The site on TsaE, a tRNA threonylcarbamoyladenosine biosynthesis protein from Bacteroidota, poses an awkward chemical problem. Its loops and helices mix leucines, isoleucines and tyrosines with many glutamates. Covering the nonpolar side chains is favorable, but covering a carboxylate strips away its water, so an antibody must manage both kinds of surface at close quarters. Every structure here is a model, and each effect on binding comes from calculation rather than experiment.

The target sequence is: MEITIKSLDTIHEAAKEFIKGMGKGKVFAFYGKMGAGKTTFIKALCEVLGVEDVITSPTFSLINEYTDGQGNPIYHFDFYRIKKLEEVYDMGYEDYFYSGCLCLLEWPELIEGILPEDVVKITIEEQADGTRKLVCS

The starting antibody Fv is: VH: EVQLVESGGGLVQPGGSLRLSCAASGFNFSNYAMNWVRQAPGKGLEWVANITWNGSATYYVDSVRGRFTISRDNAKNSLYLQMNSLRAEDTAVYYCARFHYGYSGGGPVVSFYWGQGTLVTVSS VL: DIQMTQSPSTLSASVGDRVTITCRASQSVVNFLAWYQQKPRKAPKLLIYKASSLQSGVPSRFSGSGSGTEFTLTISSLQPDDFATYYCQQFGLPPYTFGGGTKVEIK

Computed backbone of the complex, before any changes:
């Protein structure tokens, strides 16, 4: 699946297209350089799903929990600052990844060896013309 | 069945270069991080390098950093190790490996796979 | 980097003996520890994952225990097929470092 994000004006339409393509996937791992638009897209995705909470990257807290428009949890992770395996274990990562709830992961590179077998891996890359290309694995 | 087949080993002089390849089959190669592990003759296992599924991040043991480059070509189901400025202590059997512990709707899944290795000898 | 220290480096034993091998990590790896068996000129074979979980197809005489920084592999009754070298590995975060190995030899 390939989605082009032409601008911030079209990001919610890109998020709707992503939702149509999600299938049965629950855990989504987002790869891309800093500033590629991962958090911005996750914010748009959560807004389309009916989240009214403030959506920010949980870089220091490791995890934020949101509630979608139907009352279901959405878990938003950021592994950028992890230094010890205990941080990931102590948060109870298996309970979230195995919950059946939507999990949106930023900076999953360090924990790639322990991601769910059915994880959907997503790259976001800035193109030469300033648009973003989102590709699912 | 999962198969990892290394190639490109051989005899090379100190300071030389060599490129190892690993051909993967029996699984969706582009879904997994991949590793190189080496074993010097009569010695233990040493992890060498890791690359994420799409190549976005690479990690190296300190002794090879700046000299070795791990890369992948997902269209060819292939993993590579470019070895430059080779030293006698780089003499080893080099293994291609997948180390993945994850889970699905049915619970934890463990998939640790190794190739059979390719010998690199660095000698005058 | 997490250093993995394995002991003993060599162990002599007879068929039927109980064999214990230890692995110590320089910092906690929680339970993200694997045990391997390796025979000459062969790739390592996974025995135990997550410190204590037995890999499919591995005989029940093999068991693992420990968490944090101290881990043990036990063979309850050594068989002829078990004379090999054994390695521990942490697999939580890269670098995925290995212990130095324990060679189990016939007495």
């Amino acid at each position: 699946m390939e989605i082009t994000i032409k601008s911030l004006d079209t990001i919610h339409e890109a998020a709707k297209e992503f939702i149509k393509g999600m299938g049965k996937g629950k855990v989504f791992a987002f790869y891309g350089k800093m500033g590629a638009g991962k958090t911005t897209f996750i914010k748009a995705l959560c807004e389309v799903l009916g989240v009214e909470d403030v959506i920010t990257s949980p870089t220091f807290s490791l995890i934020n929990e949101y509630t979608d428009g139907q009352g279901n949890p959405i878990y938003h992770f950021d592994f950028y600052r992890i230094k010890k395996l205990e941080e990931v274990y102590d948060m109870g990562y298996e309970d979230y990844f195995y919950s059946g709830c939507l999990c949106l992961l930023e900076w999953p590179e360090l924990i790639e060896g322990i991601l769910p077998e059915d994880v959907v891996k997503i790259t976001i890359e800035e193109q030469a013309d300033g648009t973003r290309k989102l590709v699912c694995s | 069945e999962v198969q990892l087949v290394e190639s490109g080993g051989g005899l090379v002089q100190p300071g030389g270069s060599l490129r190892l390849s690993c051909a993967a089959s029996g699984f969706n190669f582009s879904n997994y991080a991949m590793n190189w592990v080496r074993q010097a003759p009569g010695k233990g296992l040493e992890w060498v390098a890791n690359i994420t599924w799409n190549g976005s991040a690479t990690y190296y043991v300190d002794s090879v950093r700046g000299r070795f480059t791990i890369s992948r070509d997902n269209a060819k189901n292939s993993l590579y190790l470019q070895m430059n400025s080779l030293r006698a202590e780089d003499t080893a059997v080099y293994y291609c490996a997948r180390f993945h512990y994850g889970y699905s709707g049915g619970g934890p899944v463990v998939s640790f796979y190794w190739g059979q290795g390719t010998l690199v000898t660095v000698s005058s | 980097d997490i250093q993995m220290t394995q002991s003993p480096s060599t162990l002599s034993a007879s068929v039927g003996d109980r064999v214990t091998i230890t692995c110590r990590a320089s910092q906690s790896v929680v339970n993200f520890l694997a045990w391997y068996q390796q025979k000459p000129r062969k790739a390592p074979k996974l025995l135990i994952y997550k410190a204590s979980s037995l890999q499919s197809g591995v005989p029940s005489r093999f068991s693992g225990s420990g968490s944090g920084t101290e881990f043990t592999l036990t063979i309850s009754s050594l068989q002829p097929d078990d004379f090999a070298t054994y390695y521990c590995q942490q697999f939580g975060l890269p670098p995925y470092t290995f212990g130095g190995g324990t060679k189990v030899e016939i007495k």

Numbering runs sequentially along each chain rather than following an antibody scheme. Each trial alters the template, meaning the best design so far, and is compared with it.

## Trial 1: heavy-chain Tyr101 and Tyr103

Heavy-chain Y101L and Y103W are made together in CDR-H3, and computed binding goes down. In the template, both tyrosines form backbone-to-backbone hydrogen bonds, Tyr101 with target Gly113 and Tyr103 with target Glu117. Tyr103 also rests against target Tyr98.

The variant cannot be placed on the target with confidence, so its contacts are unknown. Leucine and tryptophan can make the same backbone bonds in principle, which suggests that side-chain shape helps position this loop. The loss cannot be assigned to either change alone, and neither is kept.

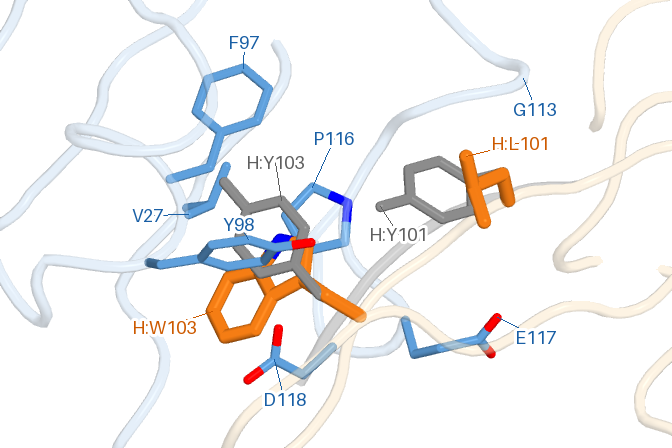
Heavy-chain Y101L and Y103W near target Tyr98, Gly113, Pro116 and Glu117, with old side chains in gray, new ones in orange and target residues in blue. Throughout, dashed lines are the polar contacts of just the one model drawn; the description keeps to bonds found in a majority of the models.

## Trial 2: heavy-chain Phe112

With heavy-chain F112Y, computed binding goes down sharply. Phe112 lies at the base of CDR-H3 and has no consistent contact with the target, and the tyrosine variant yields no reliable model of the complex.

The contacts do not explain this result. One possibility is that the added hydroxyl fits poorly within the antibody and disturbs the loop above it. Phenylalanine stays.

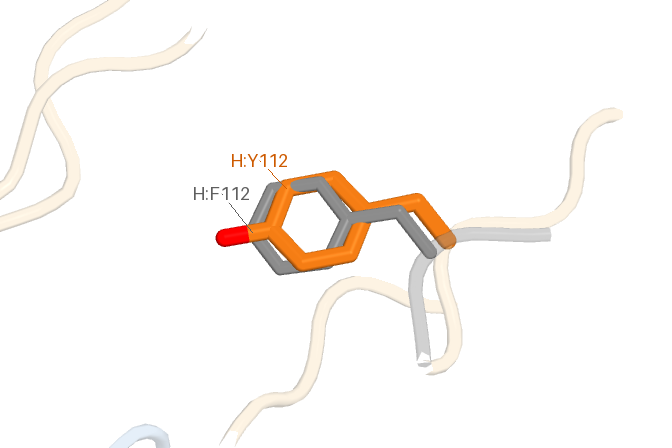
Heavy-chain F112Y, with no target residue near enough to be drawn.

## Trial 3: heavy-chain Thr52 and light-chain Val29

Heavy-chain T52I is paired with light-chain V29T, and computed binding goes up. Thr52, in CDR-H2, lies against target Glu109 and Glu112. Isoleucine keeps both contacts and also reaches target Tyr31. In CDR-L1, light-chain residue 29 only grazes target Leu85, whether it is valine or threonine.

Isoleucine branches at the beta carbon as threonine does, but is larger and nonpolar, a plausible match for an aromatic ring and the methylene groups of glutamate. That makes T52I the more visible explanation, although this trial cannot separate the two changes. Both enter the template.

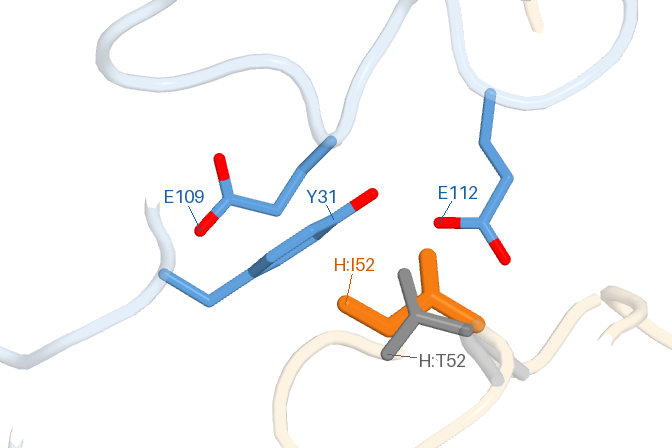
Heavy-chain T52I with target Tyr31, Glu109 and Glu112.

## Trial 4: heavy-chain Tyr101

Heavy-chain Y101H sends computed binding down by a large margin. The template's tyrosine makes its backbone hydrogen bond with target Gly113, whereas the histidine variant has no trustworthy placement on the target.

Histidine is aromatic too, but smaller and more polar, so a ring alone appears insufficient. Tyrosine may support the loop in a way that its single backbone contact does not reveal. The change is dropped.

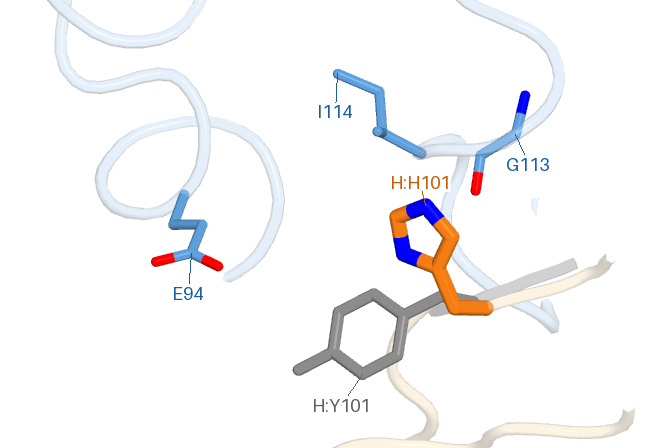
Heavy-chain Y101H with target Glu94, Gly113 and Ile114.

## Trial 5: heavy-chain Phe112

Heavy-chain F112Y is now tried on the template carrying the two changes from trial 3, and computed binding goes down steeply. As before, the phenylalanine has no regular partner on the target, and the tyrosine leaves the arrangement of the complex uncertain.

The same result on two backgrounds strengthens the inference that this position matters indirectly, perhaps through the antibody's own packing. The template is unchanged.

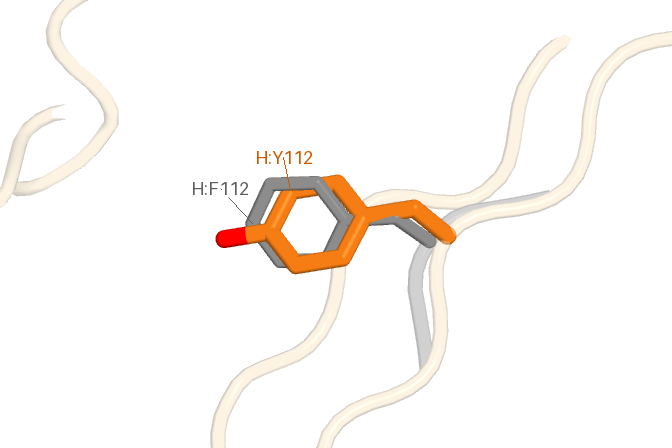
Heavy-chain F112Y, shown without target residues because none lies close enough.

## Trial 6: heavy-chain Tyr101

Computed binding goes a long way down with heavy-chain Y101R. The backbone hydrogen bond to target Gly113 can no longer be confirmed, because the model does not settle on a dependable complex.

Arginine might seem a natural partner for an acidic surface, but a long, flexible cation is a very different shape from a flat ring. Leucine (in a pair of changes), histidine and arginine have each left the complex uncertain, suggesting a need for tyrosine's particular size and shape. Tyr101 remains.

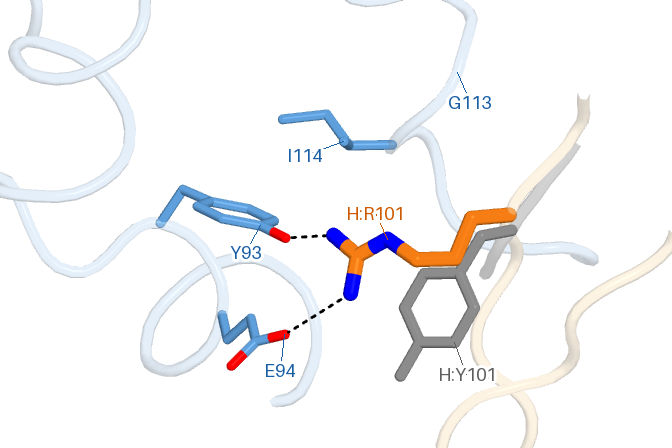
Heavy-chain Y101R with target Tyr93, Glu94, Gly113 and Ile114.

## Trial 7: heavy-chain Val109

After heavy-chain V109S, in CDR-H3, computed binding goes up. Valine touches target Glu117 but has no side-chain group that can hydrogen bond to it. Serine keeps the contact and adds a hydrogen bond, and heavy-chain Ser104 now meets the same glutamate.

A hydroxyl can replace some of the water that a carboxylate loses on burial, which probably suits this spot better than valine's methyl groups. The smaller side chain may also let the loop settle closer. Ser109 is carried forward.

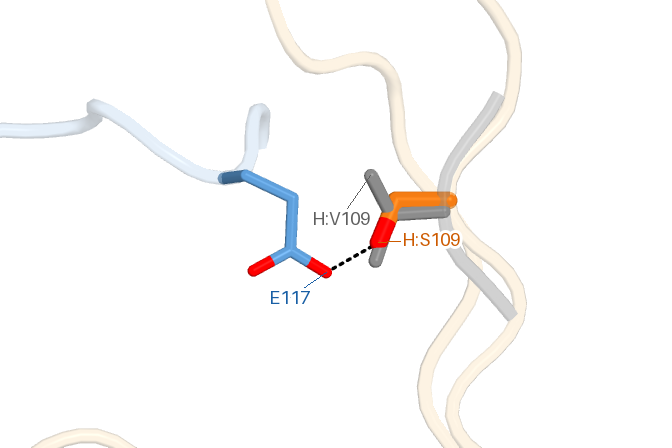
Heavy-chain V109S beside target Glu117.

## Trial 8: light-chain Phe32

Light-chain F32L takes computed binding down. This CDR-L1 phenylalanine spans three target residues, Leu85, Tyr93 and Ile114. Leucine retains only the contact with Leu85.

Both side chains are hydrophobic, so the likely difference is reach and shape. The broad ring bridges a nonpolar patch formed by a helix and a neighboring loop, while leucine covers just one edge. The template keeps phenylalanine.

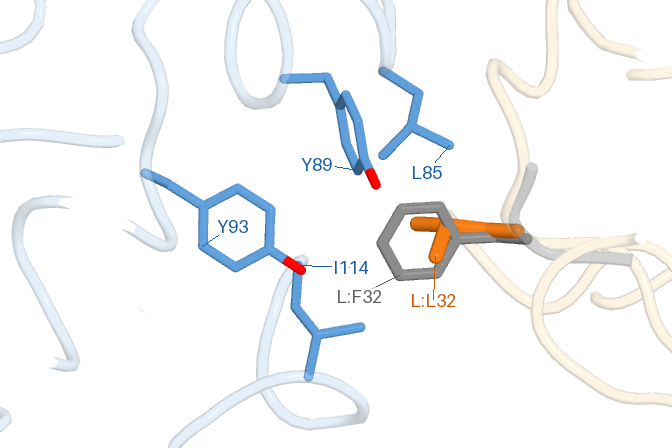
Light-chain F32L with target Leu85, Tyr89, Tyr93 and Ile114.

## Trial 9: heavy-chain Asn31

When heavy-chain N31F is made in CDR-H1, computed binding goes up. Asparagine contributes only a hydrogen bond from its backbone to target Lys121. Phenylalanine preserves that bond and lays its ring against target Glu117, Val119 and Lys121.

The gain probably comes from covering new surface without giving up the existing bond. Valine is nonpolar, and the carbon chains of lysine and glutamate can also support a ring, even though their tips are charged. Phe31 joins the template.

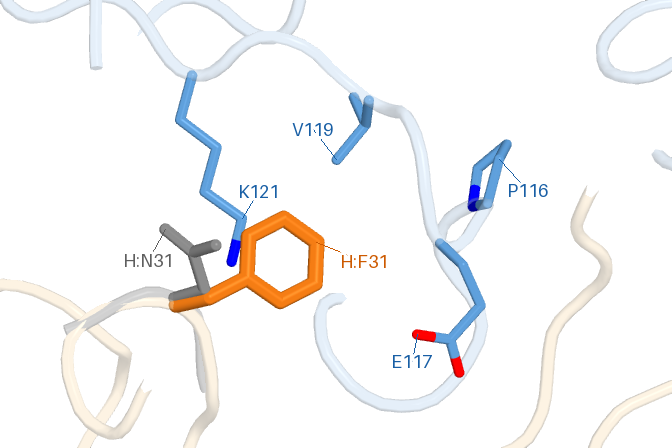
Heavy-chain N31F with target Pro116, Glu117, Val119 and Lys121.

## Trial 10: light-chain Thr29 and Phe32

Light-chain T29V, which restores the starting residue, is combined with light-chain F32L, and computed binding goes down substantially. Residue 29 still just brushes target Leu85. Leucine at 32 again holds Leu85 while losing target Tyr93 and Ile114, and light-chain Leu93 in CDR-L3 loses its contact with target Ile111.

The drop is larger than for F32L alone, which hints that Thr29 contributes something, perhaps to loop shape. However, the template has also changed since trial 8, so the comparison does not isolate it. Both changes are discarded.

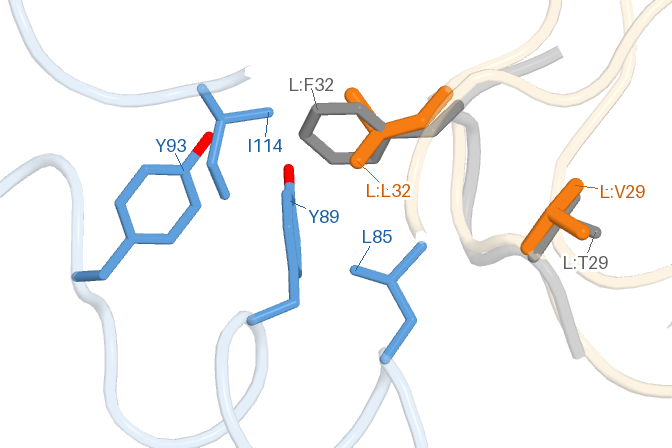
Light-chain T29V and F32L with target Leu85, Tyr89, Tyr93 and Ile114.

## Trial 11: heavy-chain His100

Heavy-chain H100V brings computed binding far down. This CDR-H3 histidine sits against target Gly113 and Glu117 and hydrogen bonds to the backbone of target Leu115. With valine, the complex cannot be modelled confidently.

Valine is shorter and has no polar side-chain atom. It would probably leave the target's backbone group without a partner, a costly outcome if water is shut out too. His100 is retained.

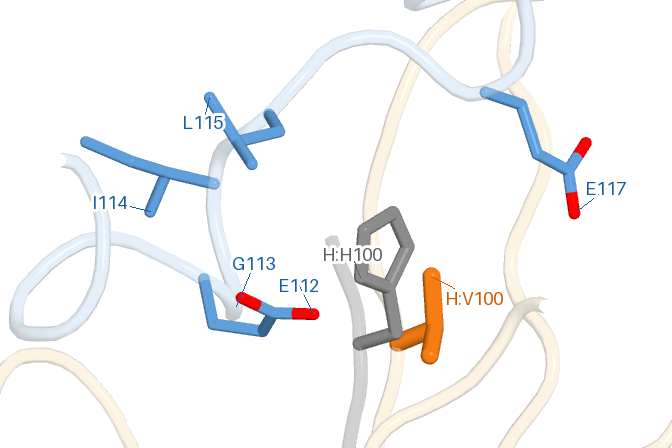
Heavy-chain H100V beside the target loop of Glu112, Gly113, Ile114, Leu115 and Glu117.

## Trial 12: heavy-chain Tyr32

For heavy-chain Y32S, computed binding goes down markedly. The CDR-H1 tyrosine hydrogen bonds to target Glu117, while serine makes no lasting contact with the target. Neighboring heavy-chain Phe31 loses its contact with Glu117 as well.

Both residues carry a hydroxyl, but tyrosine holds it much farther from the backbone. Serine suits heavy-chain position 109, yet here it appears too short to reach the same glutamate. Tyrosine stays in place.

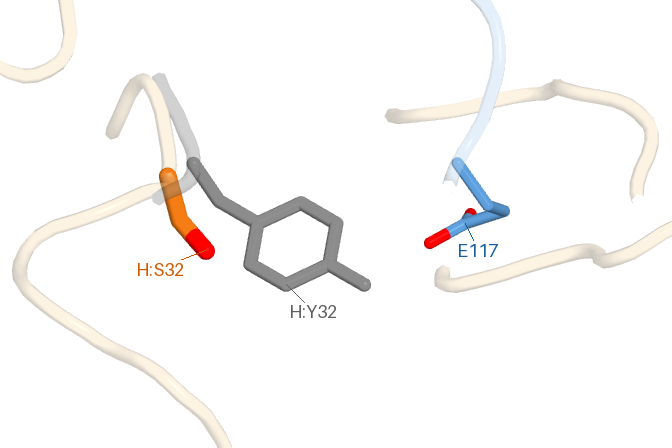
Heavy-chain Y32S with target Glu117.

## Trial 13: heavy-chain Ser104

Computed binding goes down with heavy-chain S104H. Serine and histidine both touch target Glu117 from this CDR-H3 position, so the contacts do not account for the difference.

The larger ring gains no new partner, and it may crowd the loop or the other residues gathered around the glutamate. The template keeps Ser104.

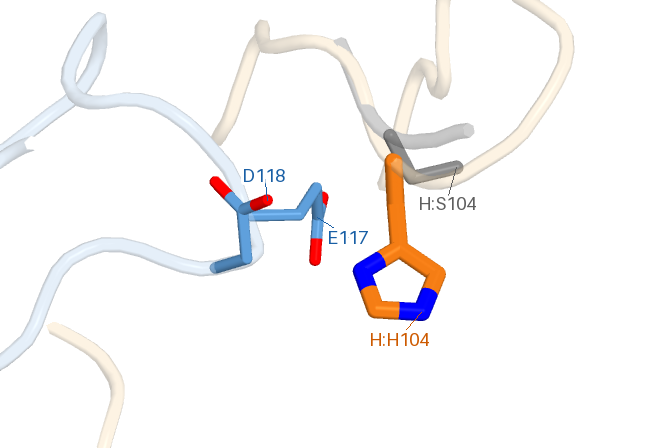
Heavy-chain S104H with target Glu117 and Asp118.

## Trial 14: heavy-chain Ile52

Heavy-chain I52A drives computed binding down a great deal. Isoleucine contacts target Tyr31, Glu109 and Glu112, whereas alanine only skims Glu112. The backbone of heavy-chain Ala33 gains a hydrogen bond to Glu112, but light-chain Leu93 loses target Ile111.

Alanine probably leaves a gap that the new bond cannot make up for. This single change supports the value of bulk at position 52, though it does not establish how the gain in trial 3 was shared. Ile52 is kept.

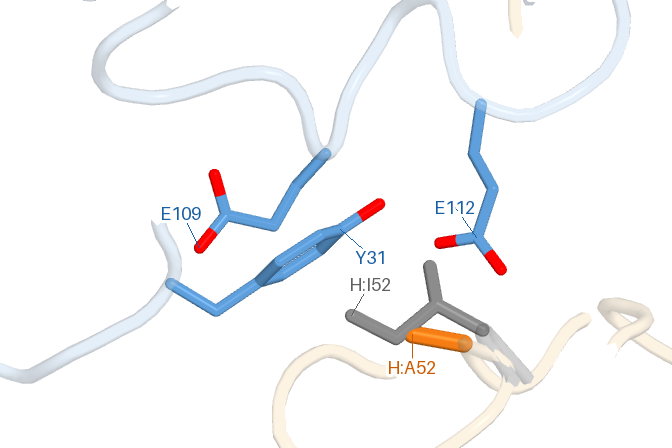
Heavy-chain I52A with target Tyr31, Glu109 and Glu112.

## Trial 15: heavy-chain His100

With heavy-chain H100K, computed binding goes down heavily. Like histidine, lysine touches target Gly113 and hydrogen bonds to the backbone of target Leu115. It adds a bond to the backbone of target Glu112 but gives up the contact with Glu117. Light-chain Leu93 again loses target Ile111.

Lysine forms no salt bridge here, so the cost of burying its charge may outweigh the extra hydrogen bond. Together with valine, it suggests that the position needs both polarity and a compact, flat shape. Histidine remains.

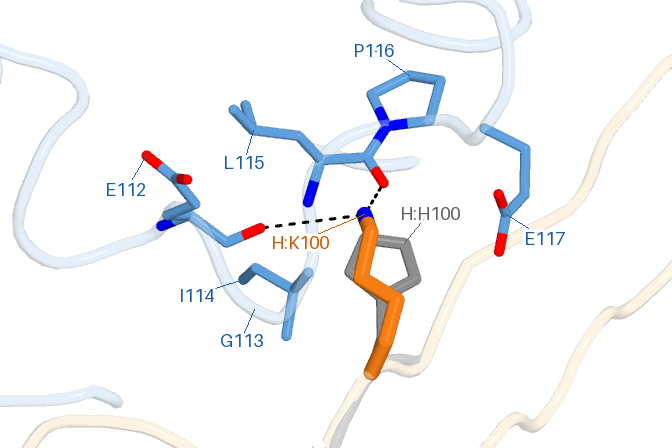
Heavy-chain H100K with target Glu112, Gly113, Ile114, Leu115, Pro116 and Glu117.

## The resulting design

The best design overall is the template reached in trial 9, carrying heavy-chain N31F, T52I and V109S and light-chain V29T. Its computed binding is far above that of the start, and its interface is predicted with confidence.

Its sequence is: VH: EVQLVESGGGLVQPGGSLRLSCAASGFNFSFYAMNWVRQAPGKGLEWVANIIWNGSATYYVDSVRGRFTISRDNAKNSLYLQMNSLRAEDTAVYYCARFHYGYSGGGPSVSFYWGQGTLVTVSS VL: DIQMTQSPSTLSASVGDRVTITCRASQSTVNFLAWYQQKPRKAPKLLIYKASSLQSGVPSRFSGSGSGTEFTLTISSLQPDDFATYYCQQFGLPPYTFGGGTKVEIK

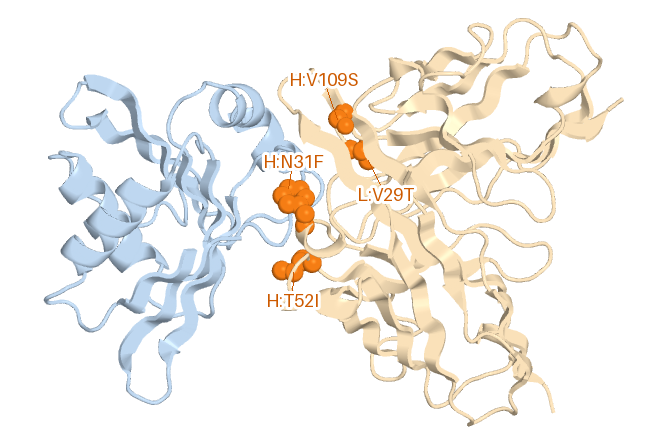
The whole final complex, with the target in pale blue, the antibody in pale orange and the side chains that differ from the start as orange spheres.

## What this target wants

The predictions favor close-fitting neutral partners for the target loop from Glu109 to Glu117. Heavy-chain His100 offers a polar ring to its backbone, Tyr101 and Tyr103 pair with it through their own backbones, and Tyr32 has the length to hydrogen bond to Glu117. Small serines are preferred at heavy-chain 104 and 109, although the Ser109 contact seen in trial 7 is not evident in the final model.

On either side, the models favor large nonpolar side chains. Heavy-chain Phe31 covers target Val119 and Lys121, heavy-chain Ile52 reaches target Tyr31, and light-chain Phe32 bridges target Leu85, Tyr93 and Ile114. Heavy-chain Trp53, light-chain Leu93 and the salt bridge from light-chain Lys50 to target Glu94 also contribute to the modelled interface, but are untested.

The predictions argue against shrinking the side chains at heavy-chain 32 and 52 or light-chain 32, and against putting a positive charge at heavy-chain 100 or 101 simply because the site is acidic. They also favor leaving heavy-chain Phe112 alone, since even an added hydroxyl there, away from the target, carries a large computed cost.